A tryptophan on a helix was the most distinctive residue of the site on the target, a DsrE family protein from Actinomycetes. Beside it lay threonines, alanines and a valine-rich strand. The 93-residue minibinder met this surface with its first helix and first strand. Nothing here was measured: all structures and binding effects were computational predictions.

Target sequence: MTAPGRTTPPVATATAAGDAPAWDLLLVLLGAPYAGDTVSTALTWARAAVAAGTRVQVWTCGYATSLSQAALGHAKVAHPLRRHEEHPTSVAWLDALVAEHPDRVRWLVCRFCSEERGQGPHVPAVRVRPAMSFVRHVRESAKTVVVGVV

Starting binder: GEEELYKFINKIIMKLPDDVLIFKATANGNVIISDPHGVIIRIDEKDGKISAIVENILKERKIKLPGDKKISEESEKYVKKLKKLVDEELKKQ

Computed backbone of the complex, before any changes:
């Protein structure tokens, strides 16, 4: 049973009218999360993007997978000389980001990288994914940006 | 500060034709790299003002590869388009 077609889509255009990605931006965090500004960059960028209406996924790989471990808690251990200064952990930041915008932010953890580093359980706010799912997350995002590579 | 910087970065990233990009925060500013086109965009913020410069990596490094003339011409077209895009976004601040 074939419905009469009105027009055949133009063959010359590769625009993805029927293939629009479900997500706008994938941020890929690689490497040591505290050796540079990678964590601050990713969290600040994601917040700005969501405020602009961007649907953002964050894929963590390598040591960046450490950022979502439940054992980190929400506050860092108090400094013995500065007991009144408490600083939120990466868990506190990502929990707030995901809770504020649960349908526009997704935090993804590479299972392979996490397991090879002996990491403990991750907080419920994140999704622990098999390494092979990375390609799917790239394909479902209009844009992929690798952060902190060079 | 940083909110304005990352709003600008996000706007630029989402308008670039590339599906995959590299971002790096460096001592010399923030860099977006469009490797297939041989382009770097340097973005800095000072006192709430954003500045941005588009650079052609192939010309800056003076690298010659087989087929480089055609690639260089296509790269120059993209650099010209990207400079226009960046300039338009800078005017909006």
């Amino acid at each position: 049973m074939t419905a009469p077609g009105r027009t055949t889509p133009p063959v010359a255009t590769a625009t993805a009218a029927g293939d629009a990605p479900a997500w706008d931006l994938l941020l890929v965090l690689l490497g040591a999360p505290y050796a540079g500004d990678t964590v601050s960059t990713a969290l600040t960028w994601a917040r700005a993007a969501v405020a602009a209406g961007t649907r953002v996924q964050v894929w963590t790989c390598g040591y960046a997978t450490s950022l979502s471990q439940a054992a980190l808690g929400h506050a860092k251990v108090a400094h013995p000389l500065r007991r009144h200064e408490e600083h939120p952990t990466s868990v506190a930041w990502l929990d707030a980001l995901v809770a504020e915008h649960p349908d526009r932010v997704r935090w993804l953890v590479c299972r392979f990288c996490s397991e090879e580093r002996g990491q403990g359980p991750h907080v419920p706010a994140v999704r622990v994914r098999p390494a092979m799912s990375f390609v799917r997350h790239v394909r479902e995002s209009a844009k992929t940006v690798v952060v902190g590579v060079v | 500060g940083e909110e304005e910087l990352y709003k600008f970065i996000n706007k630029i990233i989402m308008k670039l034709p590339d599906d995959v990009l590299i971002f790096k925060a460096t001592a010399n500013g923030n860099v977006i790299i469009s490797d297939p086109h041989g382009v770097i965009i340097r973005i800095d913020e000072k006192d709430g003002k954003i500045s941005a410069i588009v650079e052609n990596i192939l010309k800056e490094r003076k690298i010659k590869l087989p087929g480089d003339k055609k690639i260089s011409e296509e790269s120059e077209k993209y650099v010209k388009k990207l400079k226009k895009l960046v300039d338009e976004e800078l005017k909006k601040q």

Each mutant was made from, and compared with, the best design so far, called the parent. All replacements were in the binder, and target residues are labelled as such.

## Mutant 1: K7Q

Variant K7Q was predicted to behave as a binder equivalent to the parent. On the first helix, K7 had only grazed target A48, whereas glutamine packed against it. This small gain brought no clear benefit, and lysine stayed.

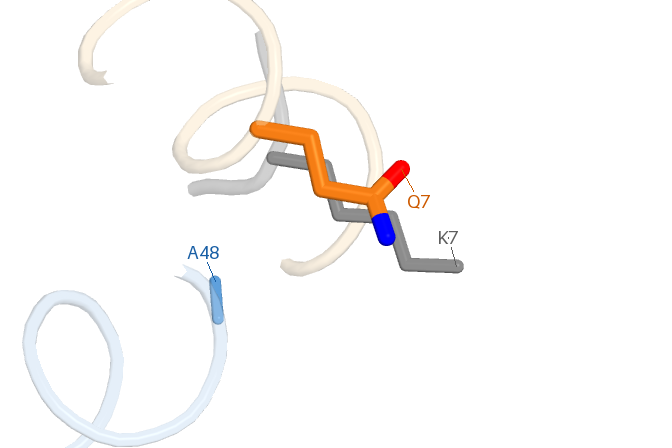
K7Q beside target A48, with the old side chain in gray, the new one in orange and target residues in blue. These views use one predicted model apiece and draw its polar contacts as dashes; a bond that most other predictions lack is treated as absent in the text.

## Mutant 2: L21F

The L21F mutant was expected to bind more avidly than the parent. L21, on the first strand, had formed backbone hydrogen bonds with target T144 and V146. Phenylalanine kept these and packed against target V145, while binder M14 gained contact with target L25. The larger ring probably filled hydrophobic space beside the paired strands. This mutant became the parent.

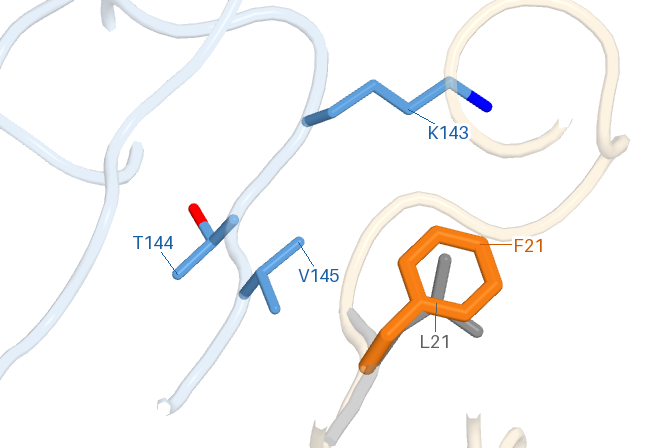
L21F with target K143, T144 and V145.

## Mutant 3: N10T

In the prediction, N10T looked like neither a better nor a worse binder than the parent. Helix residue N10 had hydrogen-bonded to target W45 and T54 and packed against W45 and A49. The shorter threonine kept only the W45 bond and A49 contact. Binder E3 gained packing on target A48, but binder I13 lost it on target W45 and V145, as did binder F21 on V145. The contacts did not explain why these losses cost so little. N10 was retained.

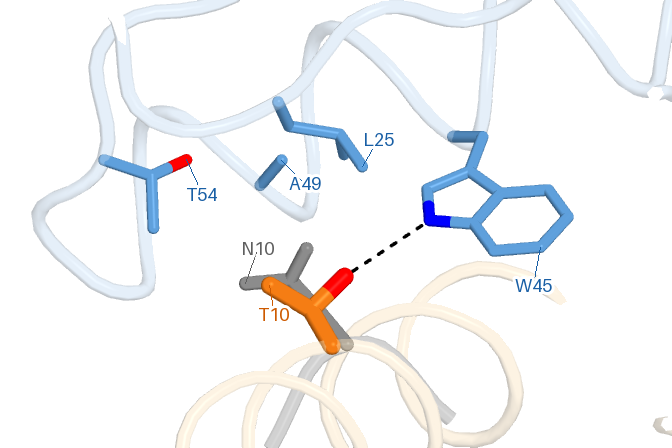
N10T with target L25, W45, A49 and T54.

## Mutant 4: Y6F

According to the structural model, Y6F left binding essentially unaffected. Y6, on the first helix, had packed against target T41, T44 and W45 and hydrogen-bonded to T41. Phenylalanine lost the bond but kept the packing, suggesting that the ring mattered more than the hydroxyl. Tyrosine stayed.

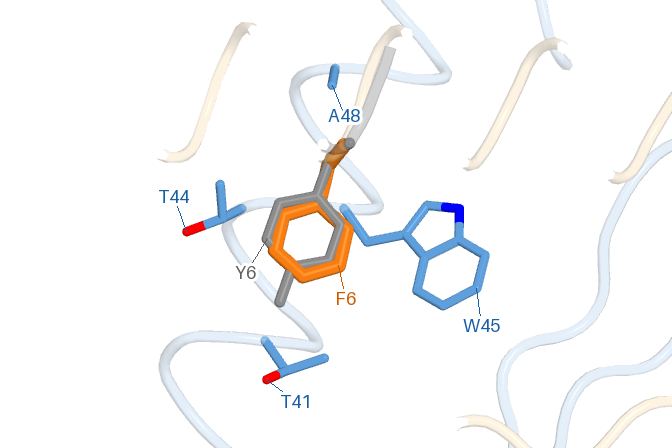
Y6F with target T41, T44, W45 and A48.

## Mutant 5: V20I

Variant V20I was computed to bind about as well as the parent. Either side chain at this strand position merely brushed target T144, so the extra methylene apparently found nothing to bury against. The parent was unchanged.

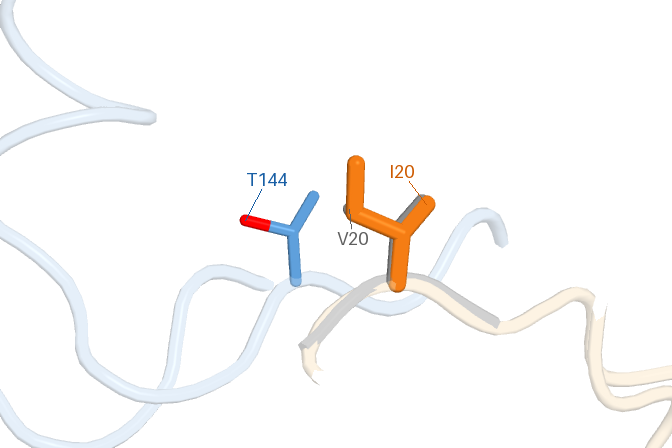
V20I beside target T144.

## Mutant 6: A25V

The A25V mutant was predicted to bind far less avidly than the parent. A25, on the first strand, had made no consistent target contact. Valine made only glancing contact with target V150, and binder N10 stopped packing on target W45. These modest changes did not account for so large a drop, though a branched side chain may have crowded the binder's own fold. Alanine was kept.

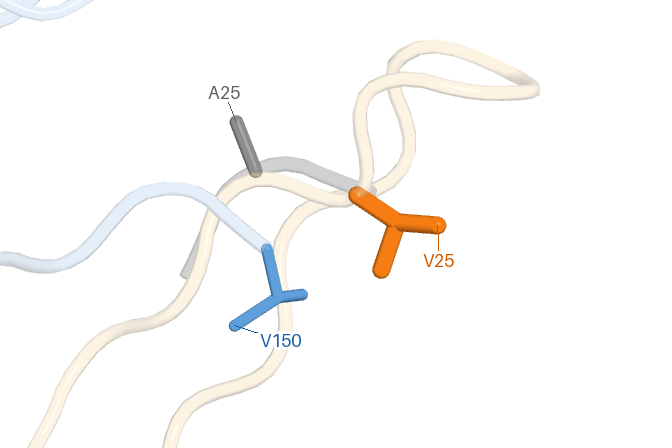
A25V beside target V150.

## Mutant 7: K7V+F23I

The modelled K7V+F23I variant looked like a much worse binder than the parent. Valine at position 7 grazed target A48, as lysine had. Strand residue F23 had packed against target T41 and W45. Isoleucine kept the W45 contact and the backbone bonds to target V146 and G148, but traded T41 for V145 and V147. Binder I13 also lost contact with target V145. Removing the ring that reached across the target helix was a plausible cause, but neither replacement was tested alone. Both were dropped.

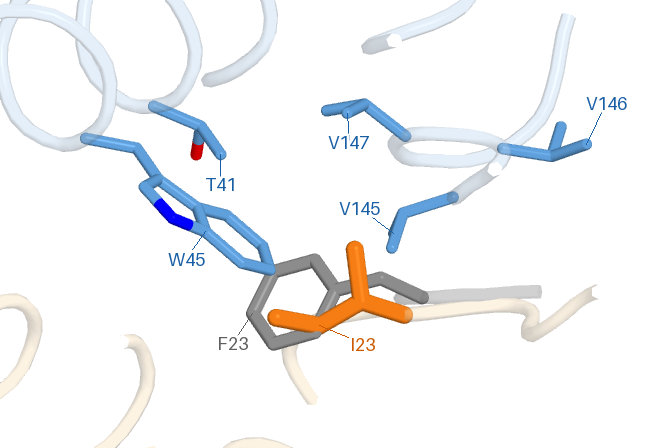
F23I with target T41, W45, V145, V146 and V147.

## Mutant 8: Y6I+D19S

In the structural model, Y6I+D19S decreased binding. Isoleucine still packed against target T44 and W45 but lost both the packing and the hydrogen bond with T41. On the strand, serine preserved the backbone bond from position 19 to target T144. Binder E2 gained hydrogen bonds to target S40 and T41, but binder N10 lost target A49 and T54, and binder I13 lost its packing on target K143. The helix may have shifted without its aromatic ring, although D19S could have contributed. Neither was kept.

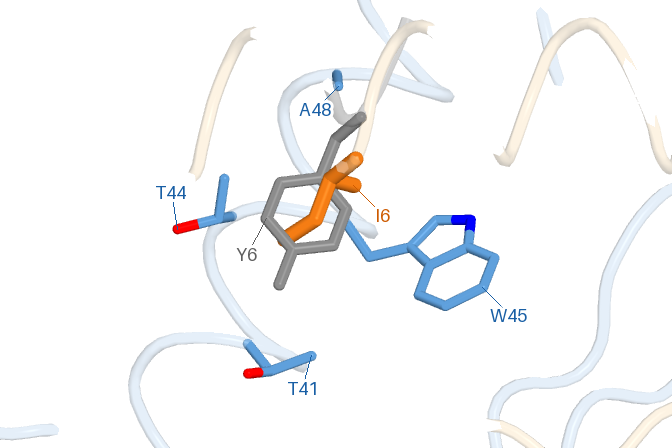
Y6I with target T41, T44, W45 and A48.

## Mutant 9: L16Y

Variant L16Y was predicted to be a severely compromised binder. L16, in the loop between helix and strand, had hydrogen-bonded to target K143 through its backbone. The mutant could not be placed reliably on the target, so no new contacts could be read. The bulkier ring may have fitted the loop poorly in this parent. Leucine stayed.

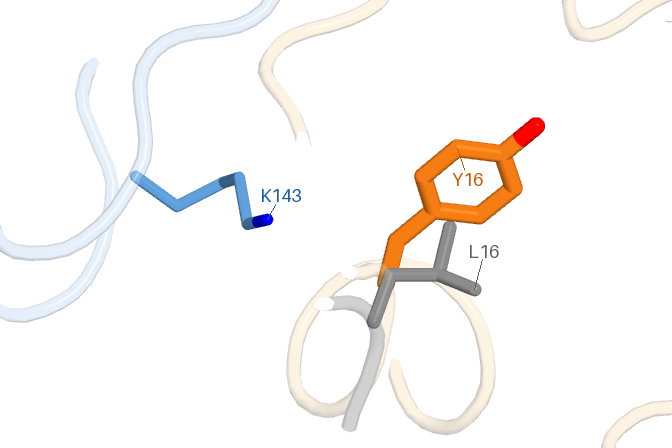
L16Y beside target K143.

## Mutant 10: Y6W+A25L

The Y6W+A25L mutant was expected to bind much more weakly than the parent. Tryptophan kept the packing on target T41, T44 and W45 without the T41 hydrogen bond. Leucine, replacing an alanine with no regular contact, only skimmed target V150, and binder F23 lost its backbone bond to target G148. The earlier A25V result made bulk at position 25 a suspect, but tryptophan could not be cleared. Both were discarded.

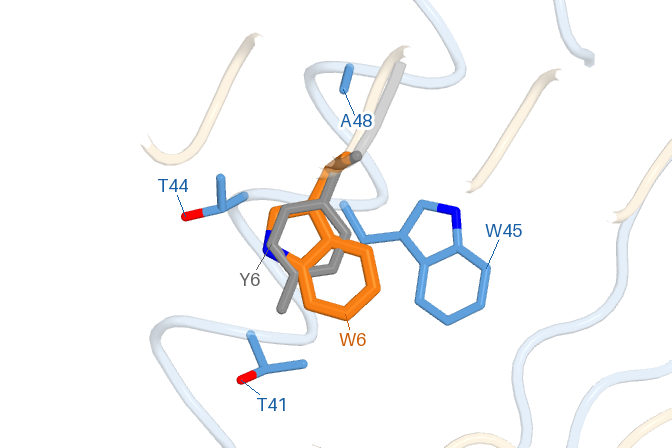
Y6W with target T41, T44, W45 and A48.

## Mutant 11: F21R

By prediction, F21R looked like a far worse binder than the parent. The packing on target V145 and the backbone bonds to target T144 and V146 disappeared, leaving arginine in marginal contact with V146. A charged group was probably ill suited to this hydrophobic spot, and disrupted strand pairing. F21 was retained.

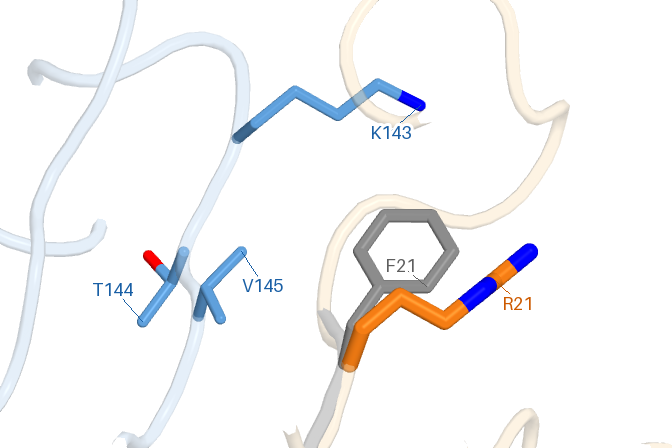
F21R with target K143, T144 and V145.

## Mutant 12: I22K+S34K

According to the structural model, I22K+S34K increased binding. I22 had only brushed target V145 and V146, while S34, on the second strand, had no lasting target contact. K22 packed against target V149 and V150, and K34 against V150. Binder F23 gained packing on target V145 and V147 and a backbone bond to V149. The long lysine chains probably covered the terminal valines while leaving their charges exposed to water. Their separate contributions were unknown, and both entered the new parent.

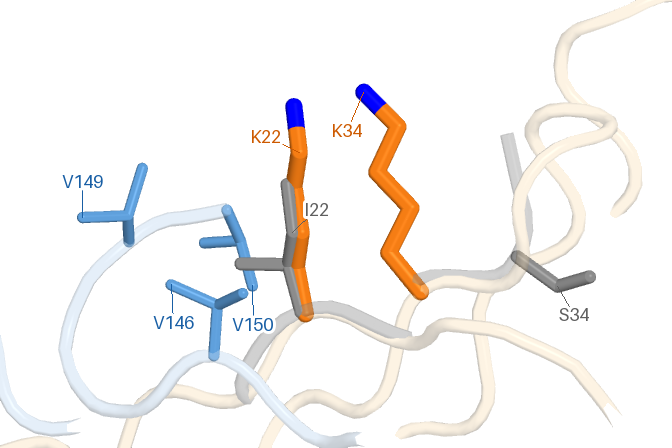
I22K+S34K with target V146, V149 and V150.

## Mutant 13: L16Y+A25N

Variant L16Y+A25N behaved in the model as a compromised binder. This time tyrosine kept the loop's backbone bond to target K143. Asparagine hydrogen-bonded to target T41, which A25 had only grazed in this parent, but binder F23 lost its packing on target V145. Enlarging either position had been unfavorable before, so either could have outweighed the new bond. Neither was carried forward.

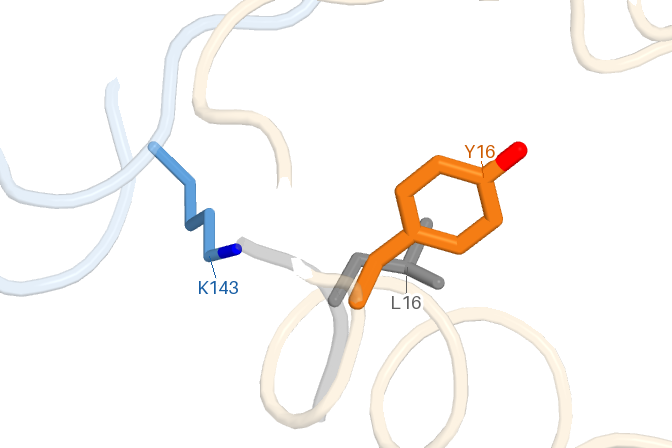
L16Y beside target K143.

## Mutant 14: Y6D+P17N

The Y6D+P17N mutant was predicted to bind far less avidly than the parent. No dependable bound arrangement emerged. A short, charged aspartate was unlikely to reproduce the packing of Y6 on target T41, T44 and W45. Loop residue P17 had hardly met target K143, but its rigidity may also have mattered. Both replacements were dropped.

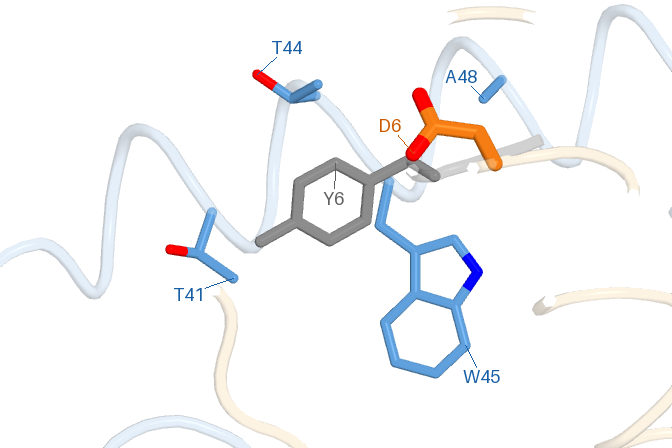
Y6D with target T41, T44, W45 and A48.

## Mutant 15: K22R+K24E

The computed K22R+K24E variant looked like a worse binder than the parent. R22 packed on target V146 instead of V149 and V150. K24 had packed on target G148 and V150, whereas glutamate only brushed T38 and V150. Binder F23 gained contact with target A42, and binder A25 gained packing on target T41 and a backbone bond to T38. However, the hydrogen bonds from binder Y6 to target T41 and binder F23 to target G148 were lost, as was the packing of binder N10 on target W45. The strand seemed to have shifted, through either replacement or both. The lysines stayed.

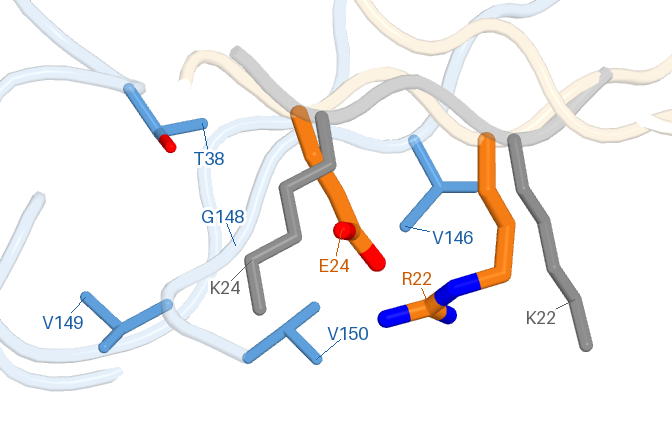
K22R+K24E with target T38, V146, G148, V149 and V150.

## Mutant 16: K24R

In the structural model, K24R left binding about the same. Arginine lost the packing on target G148 but kept it on V150, so another long, positive side chain apparently served equally well. K24 was retained.

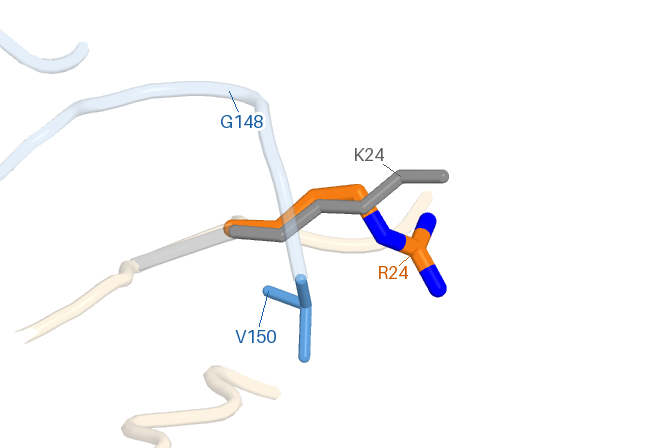
K24R with target G148 and V150.

## The final design

The best design was mutant 12, carrying L21F+I22K+S34K. It was predicted to bind far better than the starting binder, and its interface was modelled with confidence.

Final binder: GEEELYKFINKIIMKLPDDVFKFKATANGNVIIKDPHGVIIRIDEKDGKISAIVENILKERKIKLPGDKKISEESEKYVKKLKKLVDEELKKQ

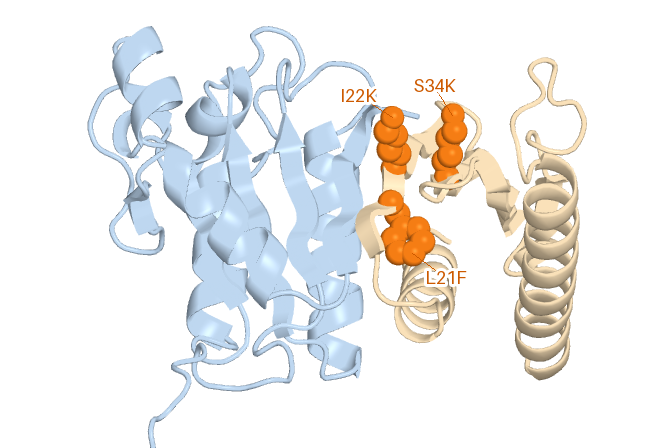
The final complex, with the target in pale blue, the binder in pale orange and the side chains that differ from the start as orange spheres.

The predictions favored a binder that surrounded target W45 with Y6, I9, N10, I13 and F23 while pairing its backbone with the target strand through positions 19, 21 and 23. Position 6 suited tyrosine or phenylalanine, and position 10 a small polar residue, asparagine or threonine. Phenylalanine was preferred at 21, against target V145, and remained the best-supported choice at 23. Around target V150, the predictions favored lysines at 22 and 34 together, with lysine or arginine at 24. Glutamine at 7 and isoleucine at 20 made little difference.

The clearest predicted liabilities were arginine at 21, tyrosine at 16 and valine at 25, where every mutant with something larger than alanine fared worse. Nonaromatic residues at 6 or 23, tryptophan at 6 and glutamate at 24 also warranted caution, although they were seen only alongside other replacements.